Nanobody edits against ribosome maturation factor RimM

The starting design is a nanobody (VHH) modelled against ribosome maturation factor RimM from Pseudomonadota, which it meets with its CDR loops and part of its framework. All structures and binding effects here are computed estimates that still need testing by experiment.

Target sequence: MAARADRKVLLGVVAAAHGVRGELRIRSLCAEPADIGSYGPLSDEKGMRTFTVRPTGTSTKGDVIARIDGIADRTAAESLRGLRLYAARSRLPPPEPGEWYEDDLIGLAAHGSDGRAWGTVLAVHDFGAGTVLELSGGGHGRSFMVPFTAQAVPAVDVEGGTITVDPPAGLLEDRTGSSRRGDGQEGED

Starting design: EVQLVESGGRLVRTGGSLRLSCAASGSTSSLRVMGWFRQAPGKEREVVALIIASDGIAWHADFVKGRFTISRDNAKNTVYLQMNSLKPEDTAVYYCAAYDEDTAKAYWGQGTQVTVSS

The predicted pose of the binder on its target:
Amino acid sequence: MAARADRKVLLGVVAAAHGVRGELRIRSLCAEPADIGSYGPLSDEKGMRTFTVRPTGTSTKGDVIARIDGIADRTAAESLRGLRLYAARSRLPPPEPGEWYEDDLIGLAAHGSDGRAWGTVLAVHDFGAGTVLELSGGGHGRSFMVPFTAQAVPAVDVEGGTITVDPPAGLLEDRTGSSRRGDGQEGED
Amino acid sequence: EVQLVESGGRLVRTGGSLRLSCAASGSTSSLRVMGWFRQAPGKEREVVALIIASDGIAWHADFVKGRFTISRDNAKNTVYLQMNSLKPEDTAVYYCAAYDEDTAKAYWGQGTQVTVSS
Repeated sequence: MAARADRKVLLGVVAAAHGVRGELRIRSLCAEPADIGSYGPLSDEKGMRTFTVRPTGTSTKGDVIARIDGIADRTAAESLRGLRLYAARSRLPPPEPGEWYEDDLIGLAAHGSDGRAWGTVLAVHDFGAGTVLELSGGGHGRSFMVPFTAQAVPAVDVEGGTITVDPPAGLLEDRTGSSRRGDGQEGED
Repeated sequence: EVQLVESGGRLVRTGGSLRLSCAASGSTSSLRVMGWFRQAPGKEREVVALIIASDGIAWHADFVKGRFTISRDNAKNTVYLQMNSLKPEDTAVYYCAAYDEDTAKAYWGQGTQVTVSS
């Protein structure tokens, strides 16, 4: 896989103003919550505004307490409630082993261990107690979900653009080479 | 700002049936996925079933396939877990969860106890 395009990656969401001097509580999506301040200026989704975030603490629930340059009081901080904070993908380091950025998973080609095609990763849903991948299903119709566990997803190859999945048996009724018949859907035109 | 309230957990016999309910309230318009997790004593919480809010596509874990069915009532913002052919290993606290795609936050209910007696 060639170098990735420099798209925006969601790193956090402003939850609330914190105190009276312009600090904010930010729900961080970084593995280390305070790392949200380590990747240069953040932006809104369209890149129209930029935000220099300087973490000052963490809550016991994992939210980051931070200052944003130019935000000096509670009224200004409250105006940012709900703001989604993005970084350019190119500013993010390579993930640690066993960790993945969600944006690196979206779009990966999914195959079973038997080579059966399952389409692509459409979305990643992190419940905290577990992460779930939504897959397009390939030629087998509708999307489906698998838990993001070593058992259900034994391999992830971001550089090669692929992910190996072992979906639940109920979604694999035609498992013995159904990917061979998946090509037949091209003749339905 | 999403609140999830589970109900319906109780003691049932092996082979029995039970229906859990989870009502969602608050800012529910951006919830993408809802579902059920469970946690037995001494074990990690595990996903049981999930449903996509927009089109009702469901997923069920292998250990409950054919026995449990997740469903959703659009008018009530409520998801259900119909639990049939219950086994003692289904004994756990069952939690409702929802994933909000706009905030990237998961919300959890308080849990409801299901106990399956032999």

Numbering runs sequentially along each chain, with no antibody scheme. Target F127 sits at the centre of the interface, surrounded by binder V33, F37, A97, Y99, A106 and W108. In CDR2, binder L50, I52 and W59 rest on target V132, M145 and P147, respectively. Salt bridges join binder R32 to target E134 and binder D55 to target R142, while CDR3 reaches across to target R27, L29 and R84. This design is the first lead.

Mutant 1. V33->Y with Y99->S is predicted to diminish binding. In the current lead, both binder residues lie against target H125 and F127, and the mutant cannot be placed on the target with confidence. A tyrosine at 33 may crowd this patch while a serine at 99 leaves it uncovered, but the two effects cannot be separated.

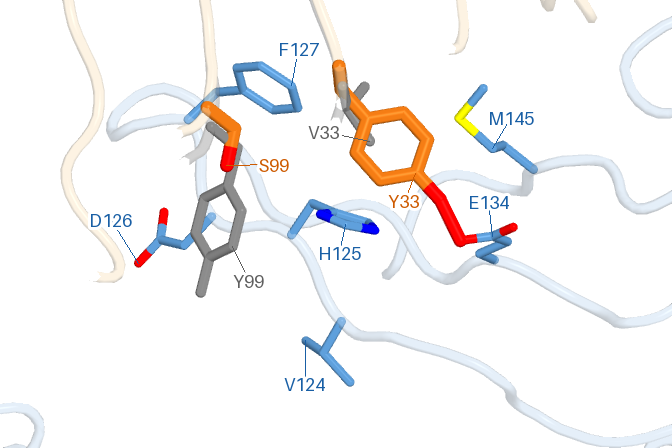
Binder edits V33->Y and Y99->S near target H125, F127 and M145, with old side chains gray, new ones orange and target residues blue. Dashes in these pictures mark polar contacts in a single prediction; the description keeps to bonds found in a majority of the models.

Mutant 2. D55->E with I57->Q leaves predicted affinity about the same. Both CDR2 positions face target R142. Binder E55 only grazes it where D55 forms a salt bridge, and Q57 hydrogen-bonds to it where I57 makes a nonpolar contact. The loss and gain may offset each other, and the current lead stays.

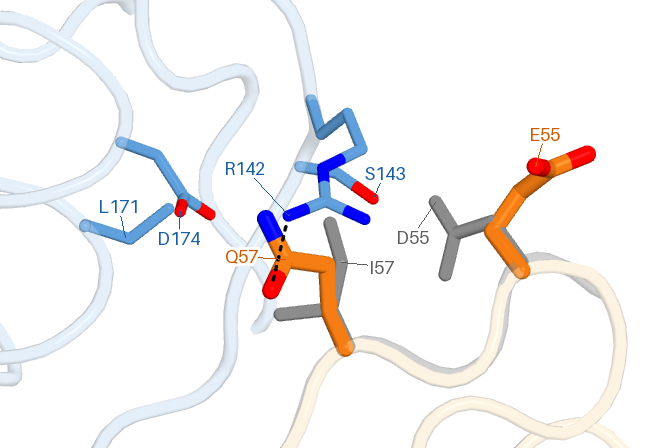
Binder edits D55->E and I57->Q near target R142 and S143, with the old binder laid onto the new pose.

Mutant 3. L50->R with Y99->L underperforms in silico. In the current lead, binder L50 touches target V132, and binder Y99 spans target H125, D126 and F127. No reliable pose emerges for the mutant. A charge beside a valine and the loss of a broad aromatic ring are both plausible costs.

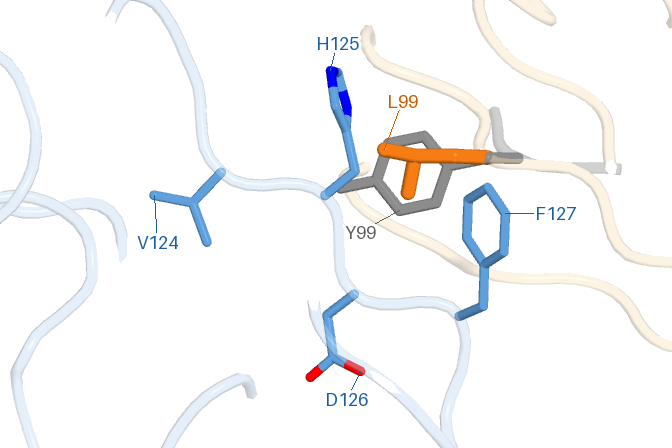
Binder edit Y99->L near target H125, D126 and F127.

Mutant 4. For I52->W with I57->L, the predicted effect is negative. The original CDR2 isoleucines lean on target M145 and R142, respectively, and the mutant's placement is too uncertain to assign new contacts. Tryptophan may be too large for position 52, although the altered branching at 57 could also matter.

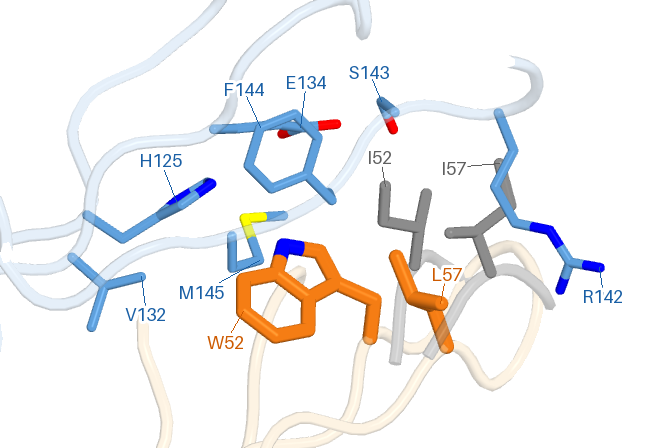
Binder edits I52->W and I57->L near target E134, R142 and M145.

Mutant 5. W59->Q with Y99->R performs about as well in silico as the current lead. The pose shifts, and binder Q59 trades the tryptophan's contact with target P147 for target F144, M145 and L171, including a hydrogen bond to the M145 backbone. Binder R99 still covers target H125, D126 and F127, adding a salt bridge to target E102 and hydrogen bonds to the target backbone at V124 and D126. The cost of taking these polar groups out of water may cancel their benefit. Neither edit is kept.

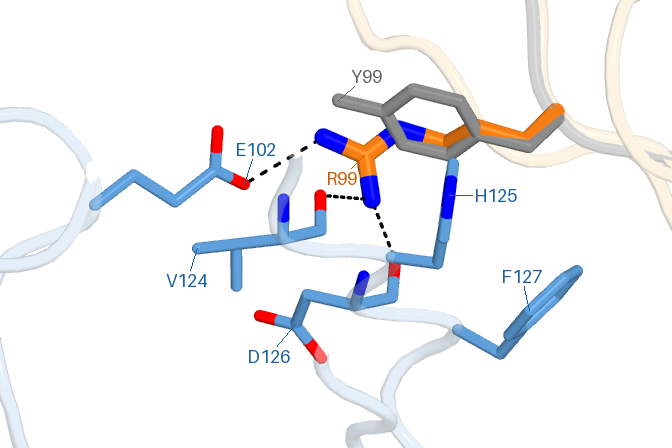
Binder edit Y99->R near target E102 and V124 to F127, with the old binder laid onto the new pose.

Mutant 6. T103->L with K105->R is predicted to boost binding. Binder position 103 stays at the margin, brushing target V13 and R84 instead of V13 and R27. Binder R105 lies against target R27, as the lysine does, and comes near the like charge of target R25. These CDR3 contacts do not explain the gain. Both edits enter the current lead.

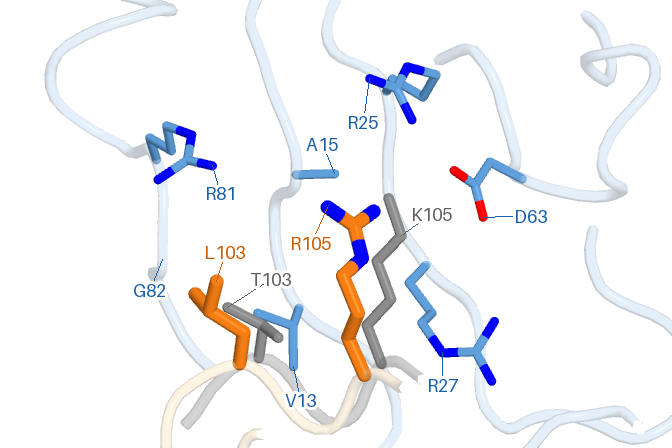
Binder edits T103->L and K105->R near target V13, R25, R27 and D63.

Mutant 7. With L50->V and I52->V, predicted affinity falls. Binder V50 retains the leucine's contacts with target V132 and M145, while binder V52 keeps target M145 but no longer reaches target E134. Both side chains remain nonpolar but shrink, so a looser fit against the target strands is a likely cause.

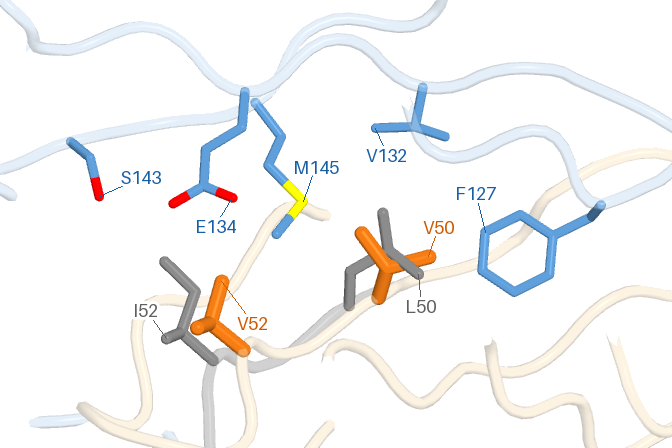
Binder edits L50->V and I52->V near target V132, E134 and M145.

Mutant 8. G56->V with A106->G outperforms the current lead in silico by a wide margin. Binder V56 skims target R142 and R175, where the glycine has no steady partner. Binder G106 gives up the alanine's firm contact with target F127 for a light touch on it and target D126. Elsewhere, binder A58 settles against target M145 with a backbone-to-backbone hydrogen bond, and binder W59 gains target V146. Binder V33 loses target H125 and F127, and binder I52 loses target E134. The benefit may come from the closer fit of CDR2 along the target strand, though neither edit can be credited alone. Both are carried forward.

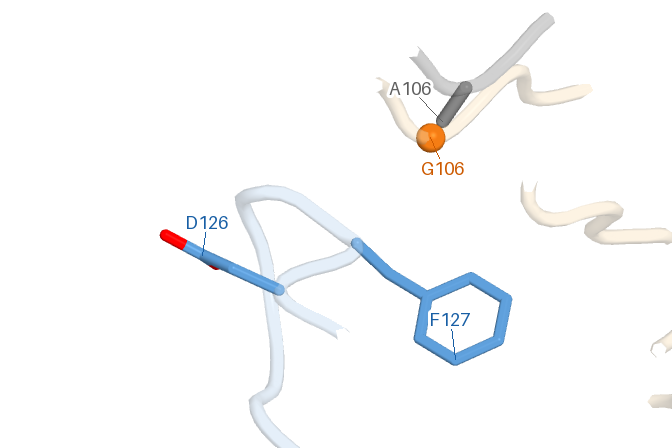
Binder edit A106->G near target D126 and F127.

Mutant 9. A58->I with L103->G is expected to give a much weaker binder. In the current lead, binder A58 pairs with the backbone of target M145, and binder L103 lightly meets target V13 to A15 and R27. The mutant has no dependable pose. A branched side chain might obstruct the pairing, and glycine might make CDR3 too flexible.

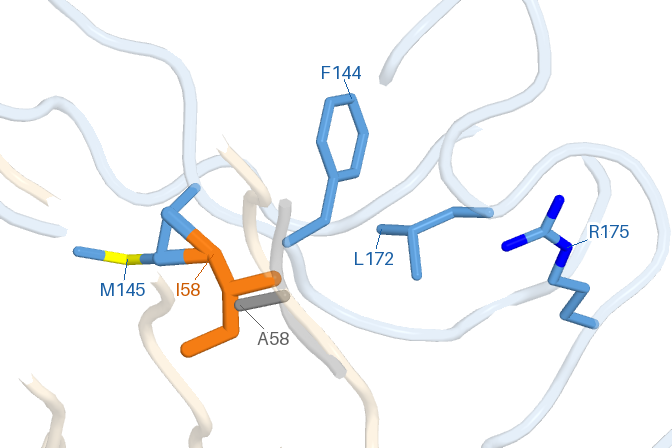
Binder edit A58->I near target F144 and M145.

Mutant 10. After A58->T and E101->I, predicted affinity falls sharply. Binder T58 loses both the hydrogen bond and the packing with target M145, and only brushes target L171. Binder W59 picks up a hydrogen bond to that methionine's backbone but loses target V146. Binder I101 keeps the backbone hydrogen bond to target R84 and removes a like charge near target E134, which looks harmless. The contacts therefore point toward position 58, without proving it responsible.

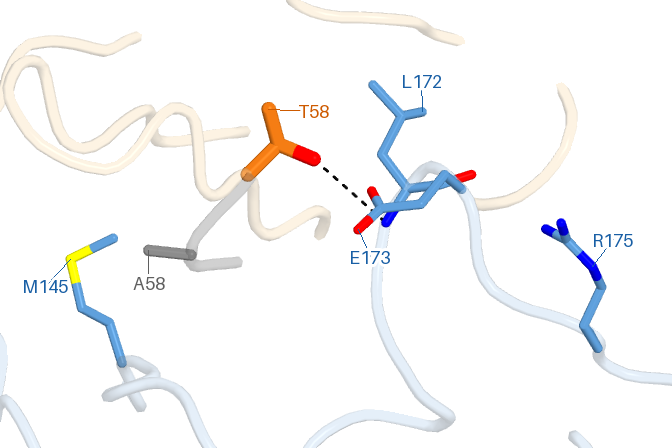
Binder edit A58->T near target M145, L172 and R175.

Mutant 11. The predicted effect of L50->E with A58->L is strongly negative. In a shifted pose, binder E50 keeps target V132 but loses target M145. Binder L58 also leaves that methionine, giving up the backbone pairing for glancing contact with target L171 and S178. Glutamate probably suits this nonpolar patch poorly, and position 58 may have little room for anything larger than alanine.

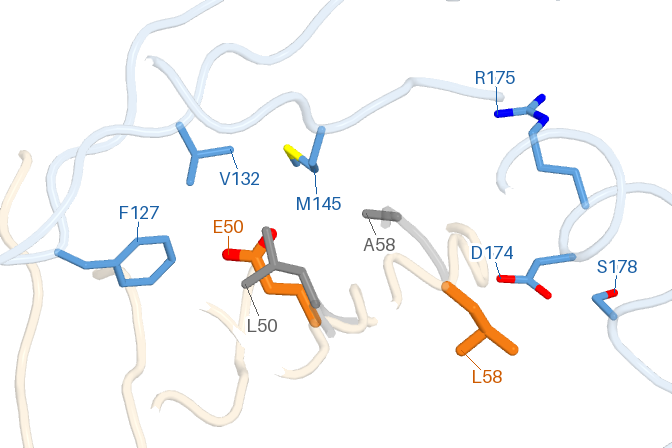
Binder edits L50->E and A58->L near target V132, M145 and S178.

Mutant 12. R32->I with R105->K is predicted to diminish binding greatly. In the current lead, binder R32 forms a salt bridge with target E134, and binder R105 now forms one with target D63. The modelling finds no convincing pose for the mutant. Lysine preserves the charge at 105 whereas isoleucine removes it at 32, making the latter the likelier cause.

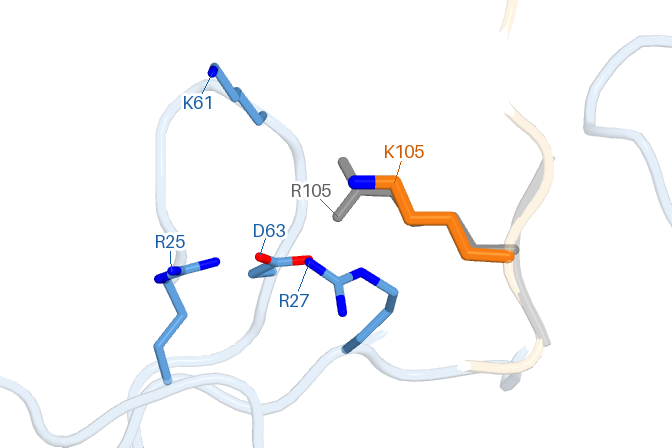
Binder edit R105->K near target R25, R27 and D63.

Mutant 13. R32->Y with L103->T underperforms badly in silico, and its position on the target is unresolved. Threonine restores the starting residue at a site where binder L103 has only light contacts, around target V13. Tyrosine cannot replace the salt bridge to target E134, which again suggests that the binder needs its positive charge at 32.

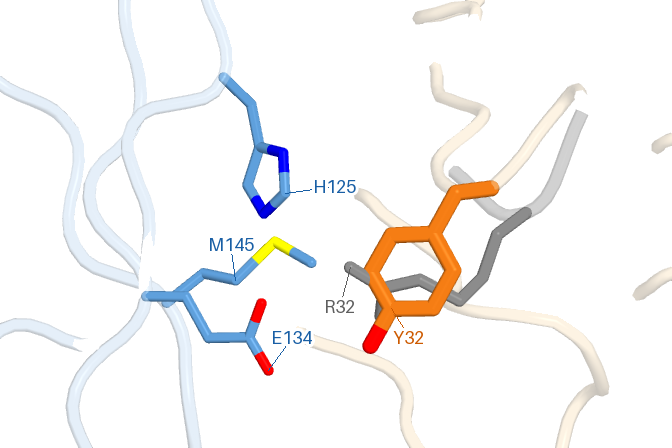
Binder edit R32->Y near target H125, E134 and M145.

Mutant 14. With V33->I and A104->K, predicted affinity rises. The pose shifts, and binder I33 reaches target H125 as well as M145. Where A104 only skims the surface, binder K104 lies along target L10 and L29, forms a salt bridge with target E102 and hydrogen-bonds to the backbone of target V124. Its own backbone bonds to target R27. Lysine seems well suited here, with a nonpolar stem for the leucines and a charged tip for the glutamate. The gain may be shared with I33 and a new salt bridge from binder E1 to target K61. Both edits join the current lead.

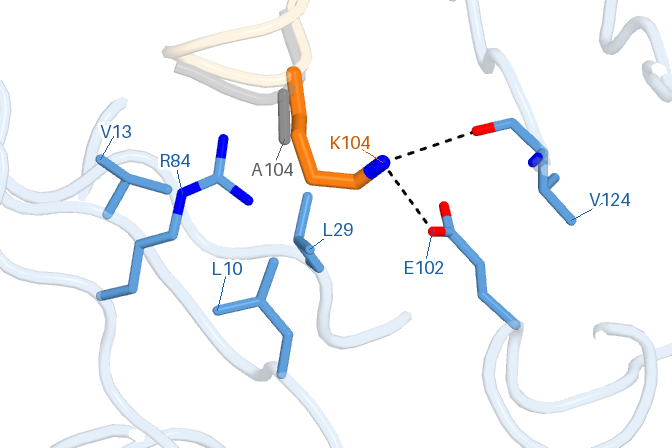
Binder edit A104->K near target L10, L29, E102 and V124.

Mutant 15. The design with D55->Y and G106->Y is expected to be a far weaker binder. In the current lead, binder D55 just reaches target D183, and binder G106 sits lightly beside target D126 and F127. No trustworthy pose is available for the mutant. A ring at 106 may crowd the residues around target F127, though a cost at 55 cannot be excluded.

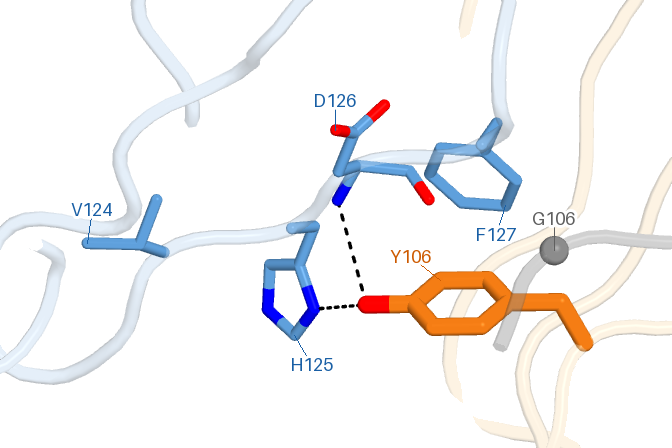
Binder edit G106->Y near target H125, D126 and F127.

Mutant 16. I57->Y with G106->A underperforms the current lead in silico. Binder I57 has no steady partner by this stage, whereas Y57 lies against target R142, F144 and L171. Binder A106 regains firm contact with target F127. However, the pose shifts and binder A58 loses its pairing with target M145, which may outweigh the added side-chain contacts.

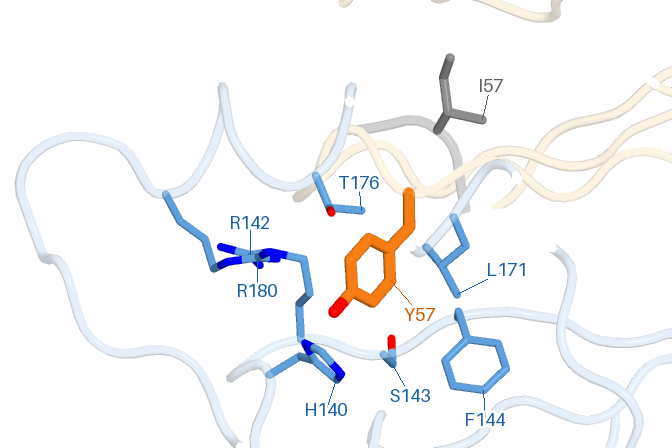
Binder edit I57->Y near target R142, F144 and L171.

Mutant 17. Predicted affinity falls steeply with I57->Y and E101->I. Binder Y57 gains contact with target R142, and binder I101 keeps the backbone bond to target R84 while shedding the like charge near target E134. Again the pose moves and binder A58 parts from target M145. Both mutants containing I101 fare much worse than their leads, so the glutamate may have a role that its contacts do not reveal.

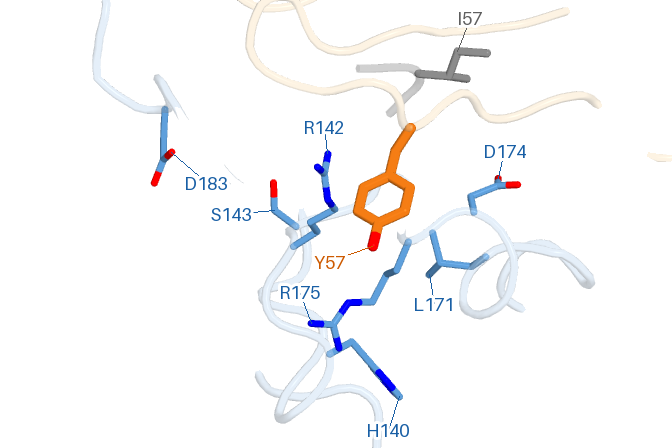
Binder edit I57->Y near target R142, S143 and L171.

Mutant 18. I51->L with S54->D has a large negative predicted effect. Binder position 51 has no steady target contact before or after, and binder D54 loses the serine's faint touch on target G184. The pose shifts, and the pairing of binder A58 with target M145 is lost. The edited residues' contacts explain little, but leucine might reshape CDR2 from within, or aspartate might be repelled by target D183.

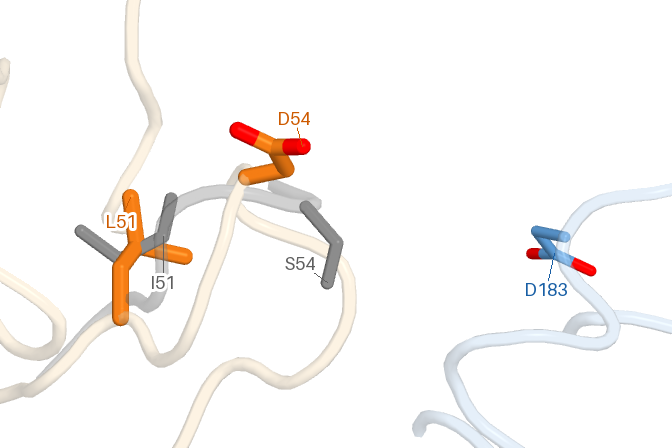
Binder edits I51->L and S54->D, shown with target D183.

The best design overall is mutant 14, which carries V33->I, G56->V, T103->L, A104->K, K105->R and A106->G. It is expected to be a much stronger binder than the starting design, and its interface is predicted with confidence.

Final design: EVQLVESGGRLVRTGGSLRLSCAASGSTSSLRIMGWFRQAPGKEREVVALIIASDVIAWHADFVKGRFTISRDNAKNTVYLQMNSLKPEDTAVYYCAAYDEDLKRGYWGQGTQVTVSS

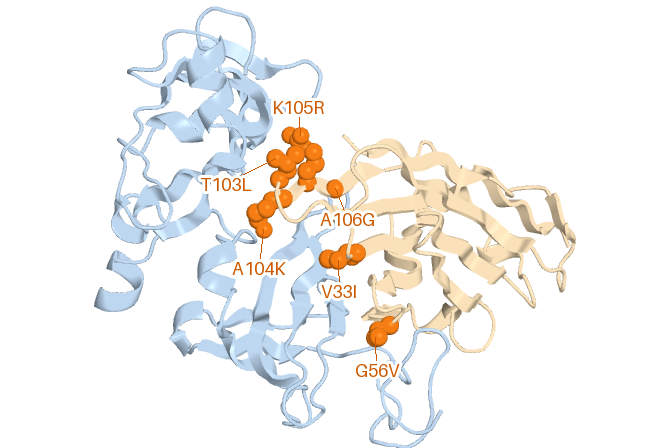
The whole final complex, with the target pale blue, the binder pale orange and the side chains that differ from the start as orange spheres.

Because the edits come in pairs, what this target wants at any single position is an inference. The predictions favor an aromatic and nonpolar enclosure for target F127, built from binder F37, A97, Y99 and W108, with a small residue such as glycine at 106. They favor medium aliphatic side chains at binder 33 and 50 against target M145, with binder W59 covering target V146 and P147. Arginine at 99 and glutamine at 59 are tolerated together in the starting design. The most consistent signal is the backbone pairing of binder A58 with target M145, which appears with the largest predicted gain and is lost only in mutants that underperform.

Around this core, the predictions favor long, positive binder side chains that reach acidic partners: R32 to target E134, K104 to target E102 and R105 to target D63. They argue against removing the charge at binder 32, enlarging 58, shortening or charging 50, placing isoleucine at 101, or putting large rings at 33, 52, 57 or 106. Extra side-chain contacts bring no predicted benefit here when CDR2 loses its backbone pairing with the target strand.